# Mutating a minibinder against a YlxR domain-containing protein

The target was a YlxR domain-containing protein from Propionibacteriaceae.

Target sequence: MNPQRTCIGCRAVDDQTTLVRLVRQGVTVVDGTSPRLPGRGAYVHSHCLELAERRHAIRRAFGPGAELDPAARSVILRSGS

Starting minibinder sequence: MKKEIEKYFVKLLKKAVKGYDSARFGPLFDLAVEIAEKDSGEIVEFSDKNRKKAEKIIRKLFEKAFKKDYDIKIEWDKYDENFIVYLKRKKQ

Predicted complex (target, then binder):
Amino acid sequence: MNPQRTCIGCRAVDDQTTLVRLVRQGVTVVDGTSPRLPGRGAYVHSHCLELAERRHAIRRAFGPGAELDPAARSVILRSGS
Amino acid sequence: MKKEIEKYFVKLLKKAVKGYDSARFGPLFDLAVEIAEKDSGEIVEFSDKNRKKAEKIIRKLFEKAFKKDYDIKIEWDKYDENFIVYLKRKKQ
């Protein structure tokens, strides 16, 4: 049984395997899905990433100053298109 | 919590349960911060100071939405360092 998580973009509950795990490393938020990186996590569907950004969900999850790594952002967006 | 904000999020959470006998929500810290920011009009910092305030917000929202029909458990998940809520429909 895969544990369920809530997407920070759309707030729907889904299997963890359908979500990208975001983790803050220093001031940068990166993709911590595979391999699973330790630390505070938040989850988002690839197709919900822009919605999460518009809603400021990444900053709220990880605190002020946290920014999604541009390279990770590009890969995630490509996966969700 | 302002009533219009509470009403909006209660509606959103009820949609997410989809009538199931049990559900797991989380991570939810970002939701609690969003509610606090909408209530205050100010940026709320993500920190240990916010954790207890965030838990109170989460508890109030979930109780408003589900206390009648569900048992509610709120836990701090060590692996995501974040709040998880478990719902289980009451036996009646």
């Amino acid at each position: 049984m895969n544990p369920q998580r809530t997407c920070i973009g759309c707030r729907a509950v889904d299997d963890q395997t359908t979500l990208v795990r975001l983790v803050r490393q220093g001031v940068t938020v990166v993709d911590g899905t595979s391999p699973r990186l330790p630390g505070r996590g938040a989850y988002v569907h690839s197709h919900c990433l822009e919605l999460a950004e518009r809603r400021h969900a990444i900053r709220r999850a990880f605190g002020p100053g946290a920014e999604l790594d541009p390279a990770a952002r590009s890969v995630i967006l490509r996966s969700g298109s | 919590m302002k009533k219009e904000i509470e009403k909006y999020f209660v509606k959103l959470l009820k949609k997410a349960v989809k009538g199931y006998d049990s559900a797991r929500f989380g991570p939810l810290f970002d939701l609690a911060v969003e509610i606090a920011e909408k209530d205050s009009g100010e940026i709320v910092e993500f920190s240990d100071k916010n954790r207890k305030k965030a838990e109170k917000i989460i508890r109030k929202l979930f109780e408003k939405a589900f206390k009648k029909d569900y048992d509610i458990k709120i836990e701090w998940d060590k692996y995501d360092e974040n709040f998880i809520v478990y719902l289980k429909r009451k036996k009646q």

Every structure here was computed by a prediction model, and every effect reflects that model's score for the interface rather than a measurement.

## G26Q, E34L and V44A

The first design carried G26Q, E34L and V44A and was predicted to bind far worse than the starting sequence, which remained the template. The binder's helix 2 residue E34 had formed salt bridges with target R11, R55 and R60, which leucine cannot make. Its loop residue G26 had hydrogen-bonded to target T6, while V44 only grazed target R59. No reliable complex emerged, and the loss could not be assigned to one mutation.

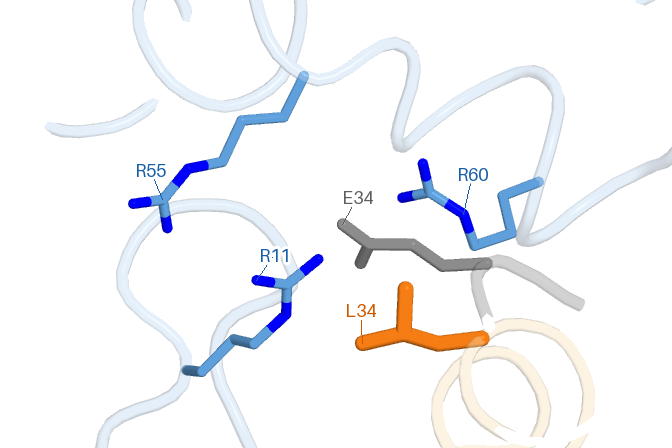
E34L beside target R11, R55 and R60, with the old side chain gray, the new one orange and target residues blue. Each close-up shows one of several predicted models, with close polar atoms joined by dashes; the text goes by what most predictions agree on, which may be fewer bonds.

## E34I, I43A and D80S

Combining E34I, I43A and D80S gave a large predicted loss, with no dependable binding pose. The binder's I43 had been peripheral, but its loop residue D80 had paired with target R5, R21 and R36 and hydrogen-bonded to target G41 and Y43. Removing the charges at both 34 and 80 plausibly weakened separate anchors on this arginine-rich surface.

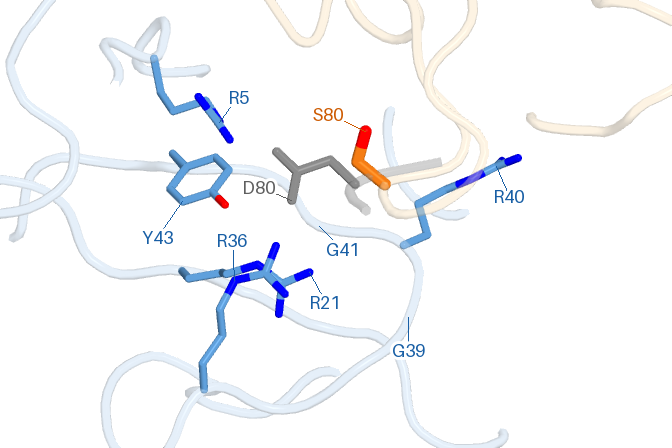
D80S laid onto the template's pose, with target R5, R21, R36, G41 and Y43.

## L31I, E34Q and Y79D

The design with L31I, E34Q and Y79D was far inferior by the score, and its placement was uncertain. In the template, L31 of helix 2 rested against target R11, and the loop backbone at Y79 hydrogen-bonded to target R21 and R36. Glutamine keeps roughly the shape of E34 without its charge, so lost salt bridges were a reasonable suspect, though the other mutations may have contributed.

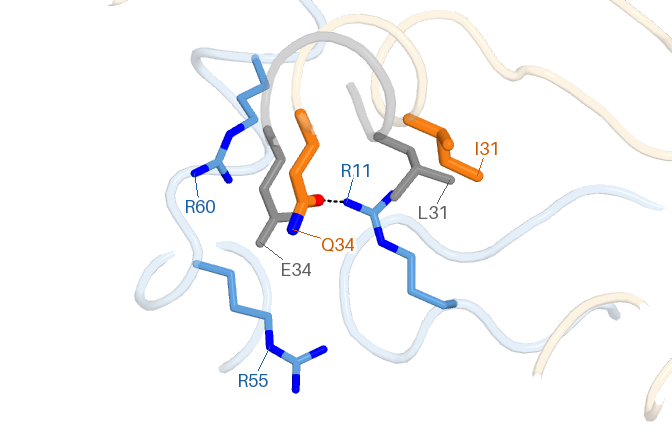
E34Q and L31I near target R11, R55 and R60.

## D30K

D30K alone was predicted to bind much worse. The binder's D30, in helix 2, had lain against target I8, R60 and A61 and formed a salt bridge with target R11. Lysine put a positive charge among those arginines, and repulsion probably explains why no credible complex was found.

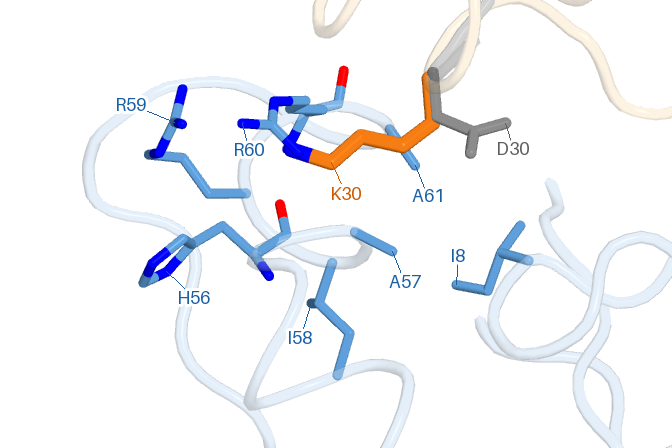
D30K laid onto the template's pose, with target I8, A57, R60 and A61.

## R24F, P27H and D30V

A large predicted loss followed R24F, P27H and D30V. The binder's R24, in strand 1, had sat close to the like charge of target R5, so replacing it might have offered relief. However, the design also gave up the P27 ring, which lay against target R5 and Y43, and the salt bridge from D30. Without a trustworthy pose, these effects could not be separated.

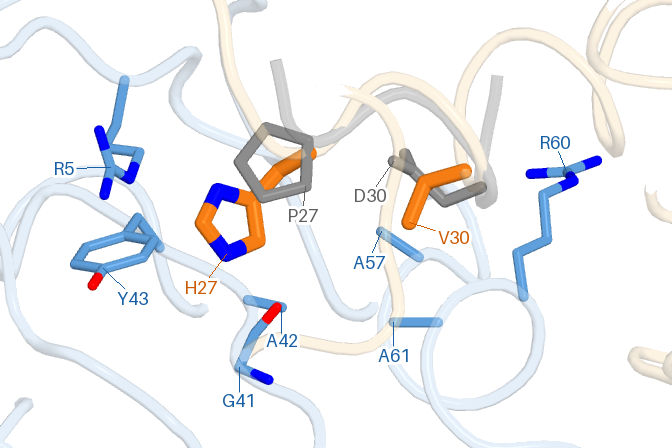
D30V and P27H with target R5, Y43, R60 and A61.

## G26F

With G26F, the binder was predicted to bind far worse. The glycine backbone had hydrogen-bonded to target T6, including a bond between the main chains. Phenylalanine lost these bonds and leaned on target R5 instead, while the salt bridges from binder D77 to target R5 and binder E34 to target R55 disappeared. The ring probably prevented the backbones from approaching closely.

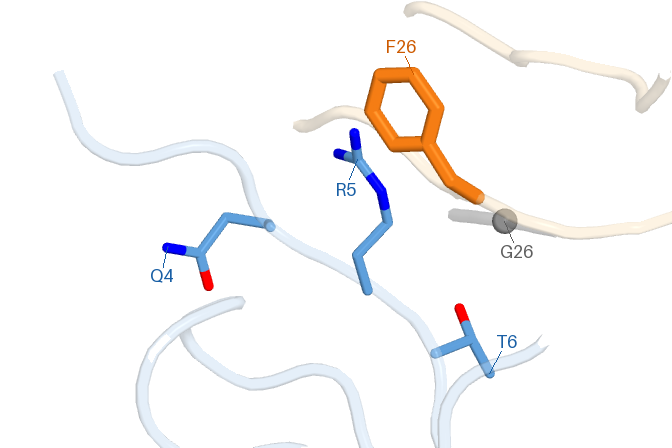
G26F beside target Q4, R5 and T6.

## G26A

The smaller substitution G26A was also inferior by the score, though less severely. Alanine preserved the backbone hydrogen bonds to target T6, but the binder's neighboring P27 lost contact with target R5. Even a methyl group seemed to crowd this loop or alter its preferred shape.

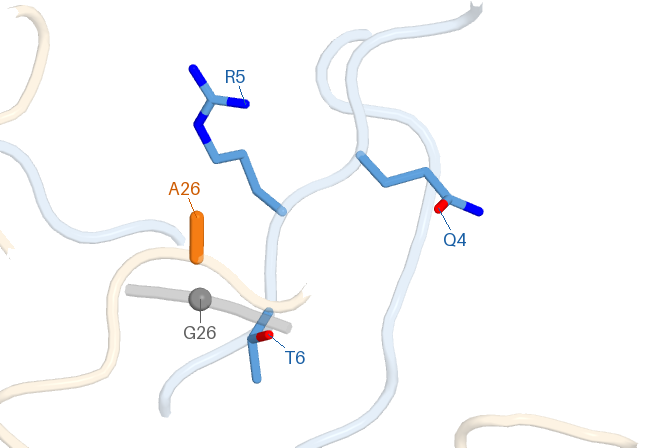
G26A beside target Q4, R5 and T6.

## V33D

V33D left predicted binding about the same, and the template was kept. Like valine, the aspartate in helix 2 touched target R60, and it added a salt bridge there. Meanwhile, binder E37 lost its salt bridge to target R59, and binder P27 and Y79 each lost contact with a target arginine. The new charge pair may simply have been offset.

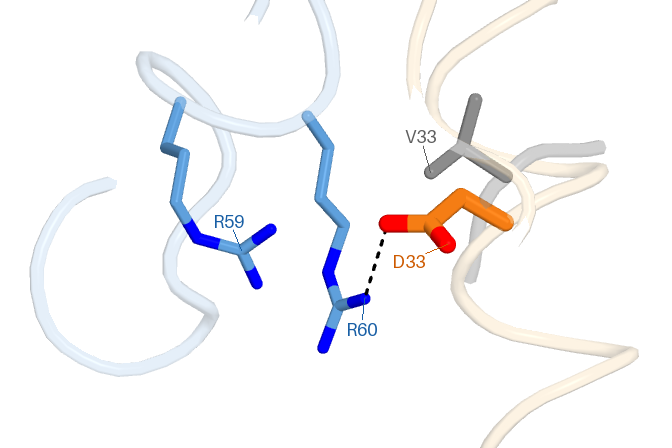
V33D with target R59 and R60.

## L31V, E34D and V44I

Together, L31V, E34D and V44I produced a large predicted loss and no convincing complex. Aspartate retained the charge at binder position 34, but may have been too short to reach target R11, R55 and R60. Valine also shortened the side chain that had packed on target R11, so either mutation could have mattered. Binder position 44 had hardly touched the target.

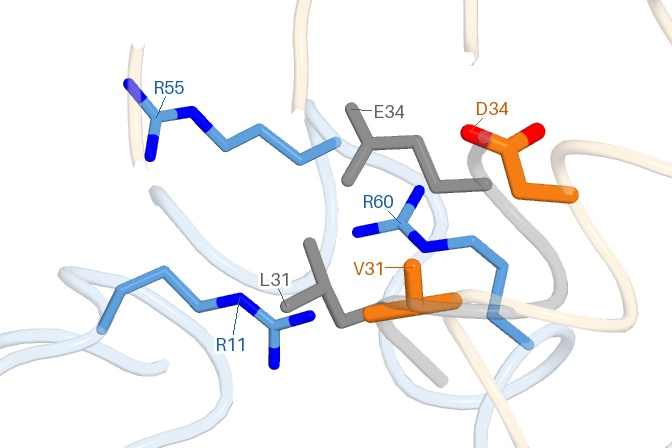
E34D and L31V near target R11, R55 and R60.

## A16W, F25M and V33Y

The design bearing A16W, F25M and V33Y was predicted to bind worse. Tryptophan in helix 1 packed against target R11, which alanine had only brushed. The binder's M25 kept the contact with target V13, and its Y33 kept that with target R60. Apart from binder P27 leaving target R5, the contacts offered little explanation.

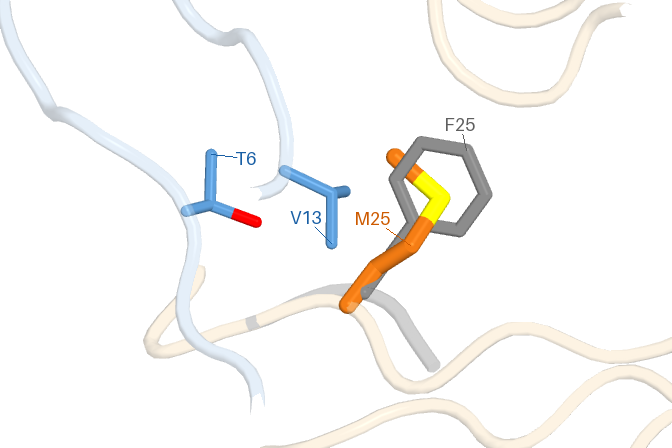
F25M with target T6 and V13.

## L12M, R24Q and D30E

L12M, R24Q and D30E brought a predicted gain, and this design became the template. Glutamine removed the binder's positive charge near target R5, packed on target P3 and Q4, and hydrogen-bonded to Q4. The longer acid at binder position 30 kept the salt bridge to target R11, added another to R60 and reached A57, although binder E37 lost its own bridge to R60. In helix 1, methionine touched target R11 as leucine had. Less repulsion and longer reach were both plausible causes, but neither was tested alone.

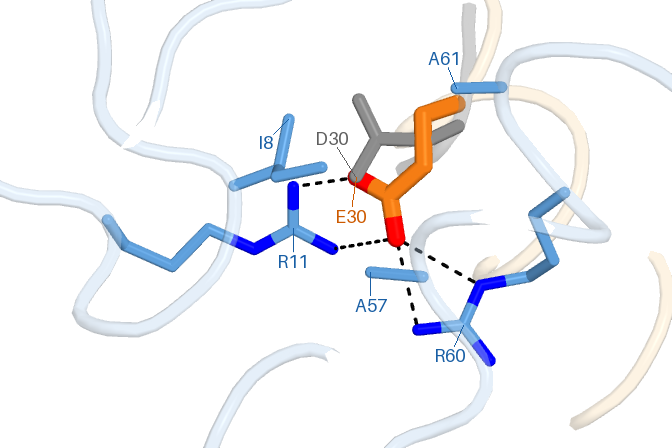
D30E with target I8, R11, A57, R60 and A61.

## P27V, F29I and E37P

Adding P27V, F29I and E37P made the design far inferior to the new template by the score. Binder position 27 no longer packed on target Y43, and position 37 lost its salt bridge to target R59. Position 29 still only skimmed target R40. The binder shifted, breaking the hydrogen bonds from its Q24 to target Q4. Proline lacks a backbone amide hydrogen and may also have distorted helix 2 at position 37.

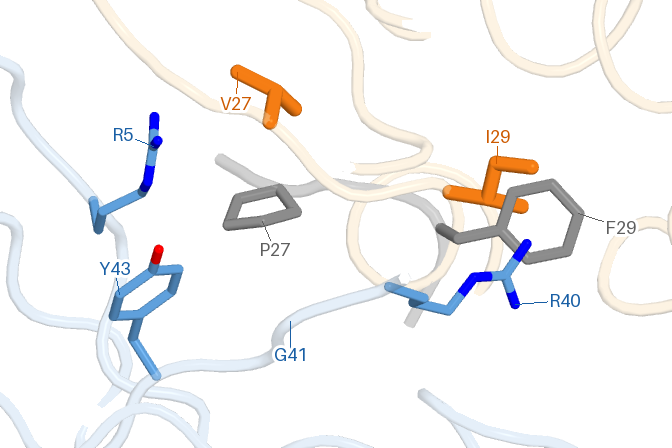
P27V and F29I near target R5, R40, G41 and Y43.

## S22N, E30P and E45N

For S22N, E30P and E45N, predicted binding was essentially unchanged, so the template stayed. Proline at binder position 30 gave up the salt bridges to target R11 and R60 but still packed on R60 and A61. The binder's N22 remained marginal, and its N45 kept the contact with target P64. A new hydrogen bond from binder Y8 to target R11 and a restored bridge from binder E37 to target R60 may have compensated. Proline also tends to fit better near the start of a helix, as here.

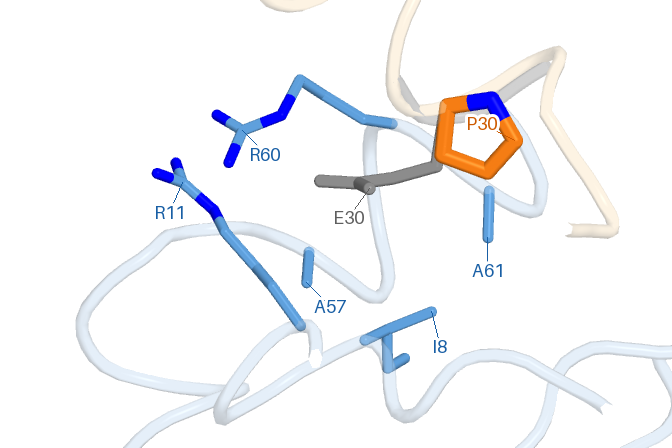
E30P with target I8, R11, A57, R60 and A61.

## E30R

E30R was predicted to bind far worse and yielded no reliable pose. It reversed the charge that had paired with target R11 and R60. Together with the lysine and proline designs, this suggested that binder position 30 could sometimes do without an acid but could not accept a long, positive side chain.

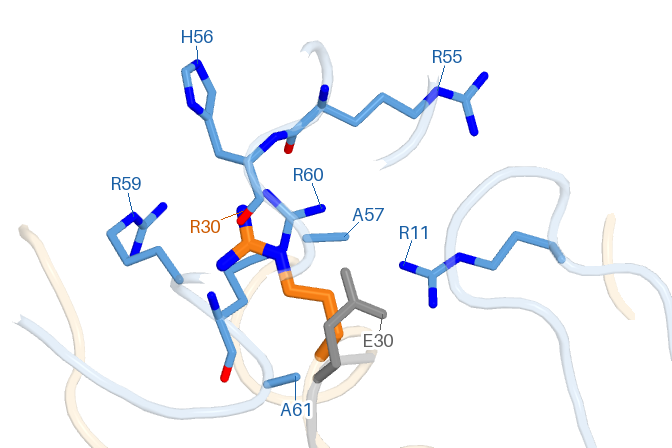
E30R laid onto the template's pose, with target R11, R55, R60 and A61.

## A16I, L28I and L61V

The design with A16I, L28I and L61V was superior by the score and became the template. Isoleucine at binder position 16 packed against target R11, and binder E30 gained contact with target I8. Binder positions 28 and 61, in helices 2 and 3, made no lasting target contact before or after, so any effect was probably through the fold. The new packing may have helped, although tryptophan at 16 had also reached R11 in a design that fared worse.

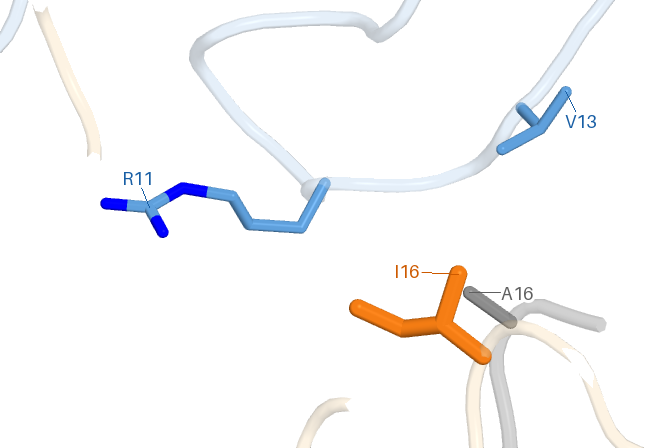
A16I beside target R11 and V13.

## L31N

L31N caused a large predicted loss. Leucine had packed on target R11, whereas asparagine touched and hydrogen-bonded to target T6. The whole binder moved, taking its I16 off target R11 and its Q24 off target Q4. A nonpolar side chain against the hydrocarbon stem of the arginine seemed to help hold the binder in position.

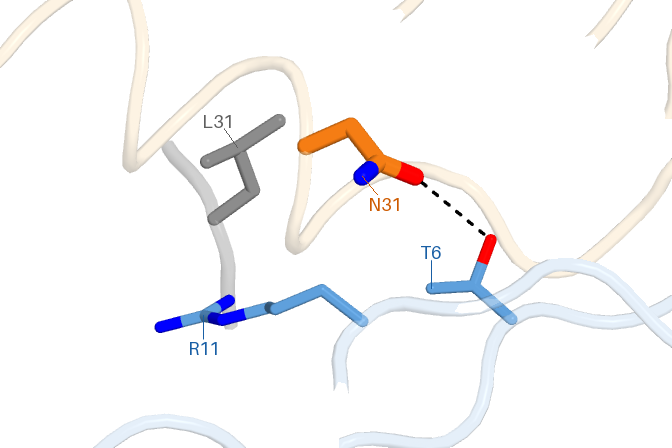
L31N with target T6 and R11.

## M12A, V44I and E81T

With M12A, V44I and E81T, the design was predicted to bind much worse, and no dependable complex formed. The binder's M12 and V44 had only slight target contact in this template, while E81 in strand 3 lay against target G39 and R40. Threonine removed both length and charge there. Alanine at 12 might also have loosened the binder's own packing, so the cause remained open.

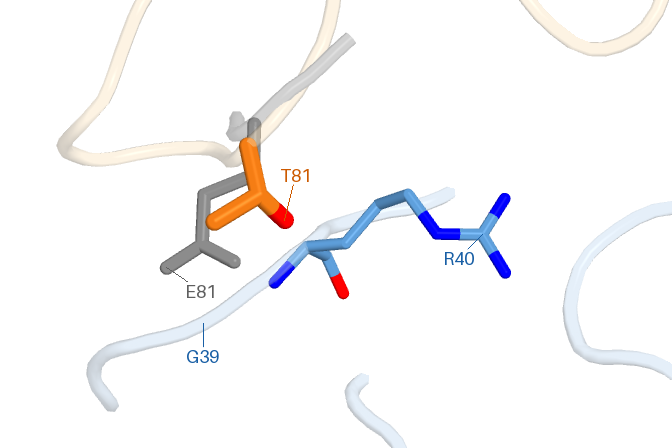
E81T beside target G39 and R40.

## L31D

The single mutation L31D was far inferior by the score, with no well-defined pose. An acid near target R11 might look complementary, but the binder's leucine had supplied nonpolar packing. As with asparagine, a short polar side chain probably could not replace it, and the extra charge may have repelled binder E30 and E34.

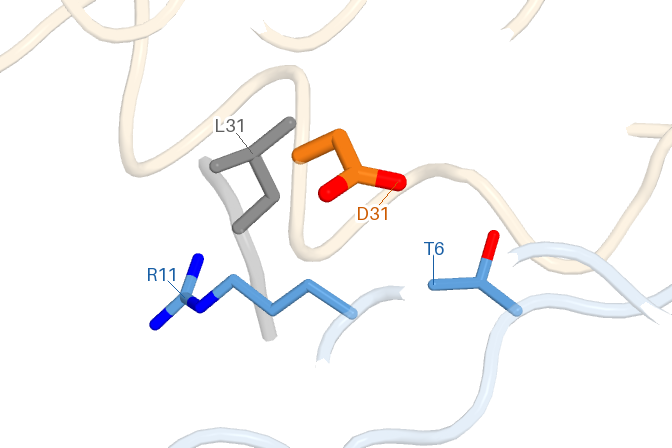
L31D with target T6 and R11.

## Y79E

Y79E gave a predicted gain and was carried forward. The tyrosine in this binder loop had packed on target R21 and R36 and hydrogen-bonded to R36. Glutamate kept the backbone hydrogen bond to R21 and formed a salt bridge with R36, which apparently outweighed the lost ring contacts. The earlier Y79D came with mutations at 31 and 34, so it had not shown whether an acid suited this site.

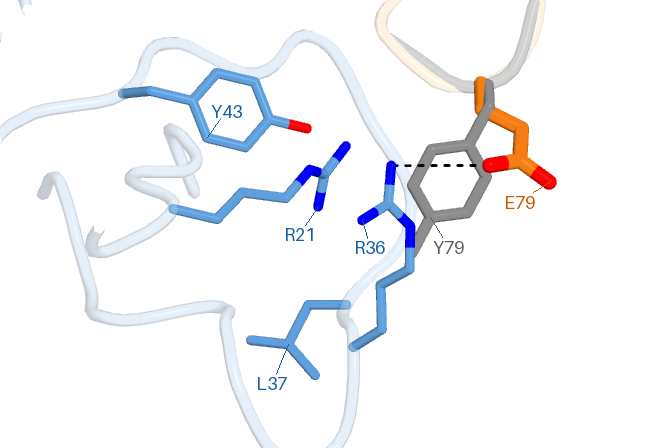
Y79E with target R21, R36, L37 and Y43.

## The resulting design and the target's preferences

The best design combined L12M, A16I, R24Q, L28I, D30E, L61V and Y79E. It was predicted to bind far better than the starting minibinder, and its interface was modelled with confidence.

Final sequence: MKKEIEKYFVKMLKKIVKGYDSAQFGPIFELAVEIAEKDSGEIVEFSDKNRKKAEKIIRKVFEKAFKKDYDIKIEWDKEDENFIVYLKRKKQ

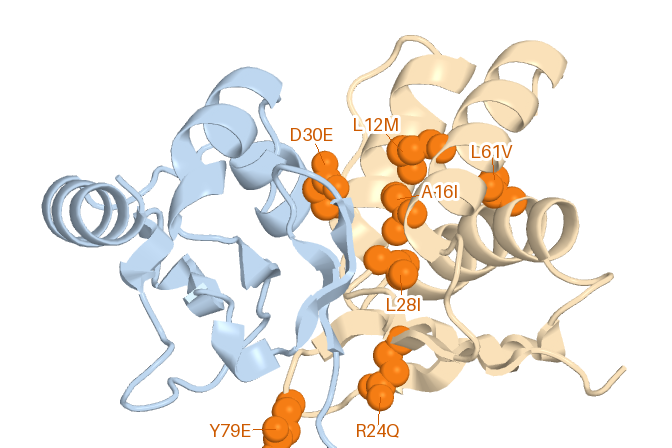
The final complex, with the target pale blue, the binder pale orange and side chains that differ from the start as orange spheres.

The predictions favored acids facing the target's arginine clusters. On helix 2, binder E30 and E34 engaged target R11, R55 and R60, while binder E37 paired with target R59. At the other cluster, binder D77, E79 and D80 engaged target R5, R21 and R36. Y79E was the only gain traced to a single mutation. Every design replacing E34 or D80 fared far worse, although each carried other mutations too.

Close fit mattered alongside charge. The predictions favored glycine at binder position 26 for backbone bonding to target T6, and leucine at 31 for packing on target R11. With less direct evidence, they supported the binder's P27 against target Y43, I16 against R11, neutral Q24 beside Q4, and E81 along G39 and R40.

They argued against a positive charge at binder position 30, anything larger than glycine at 26, and short polar residues at 31. A nearby arginine was not reason enough to add an acid, which brought a predicted gain at 79, no clear change at 33 and a large predicted loss at 31.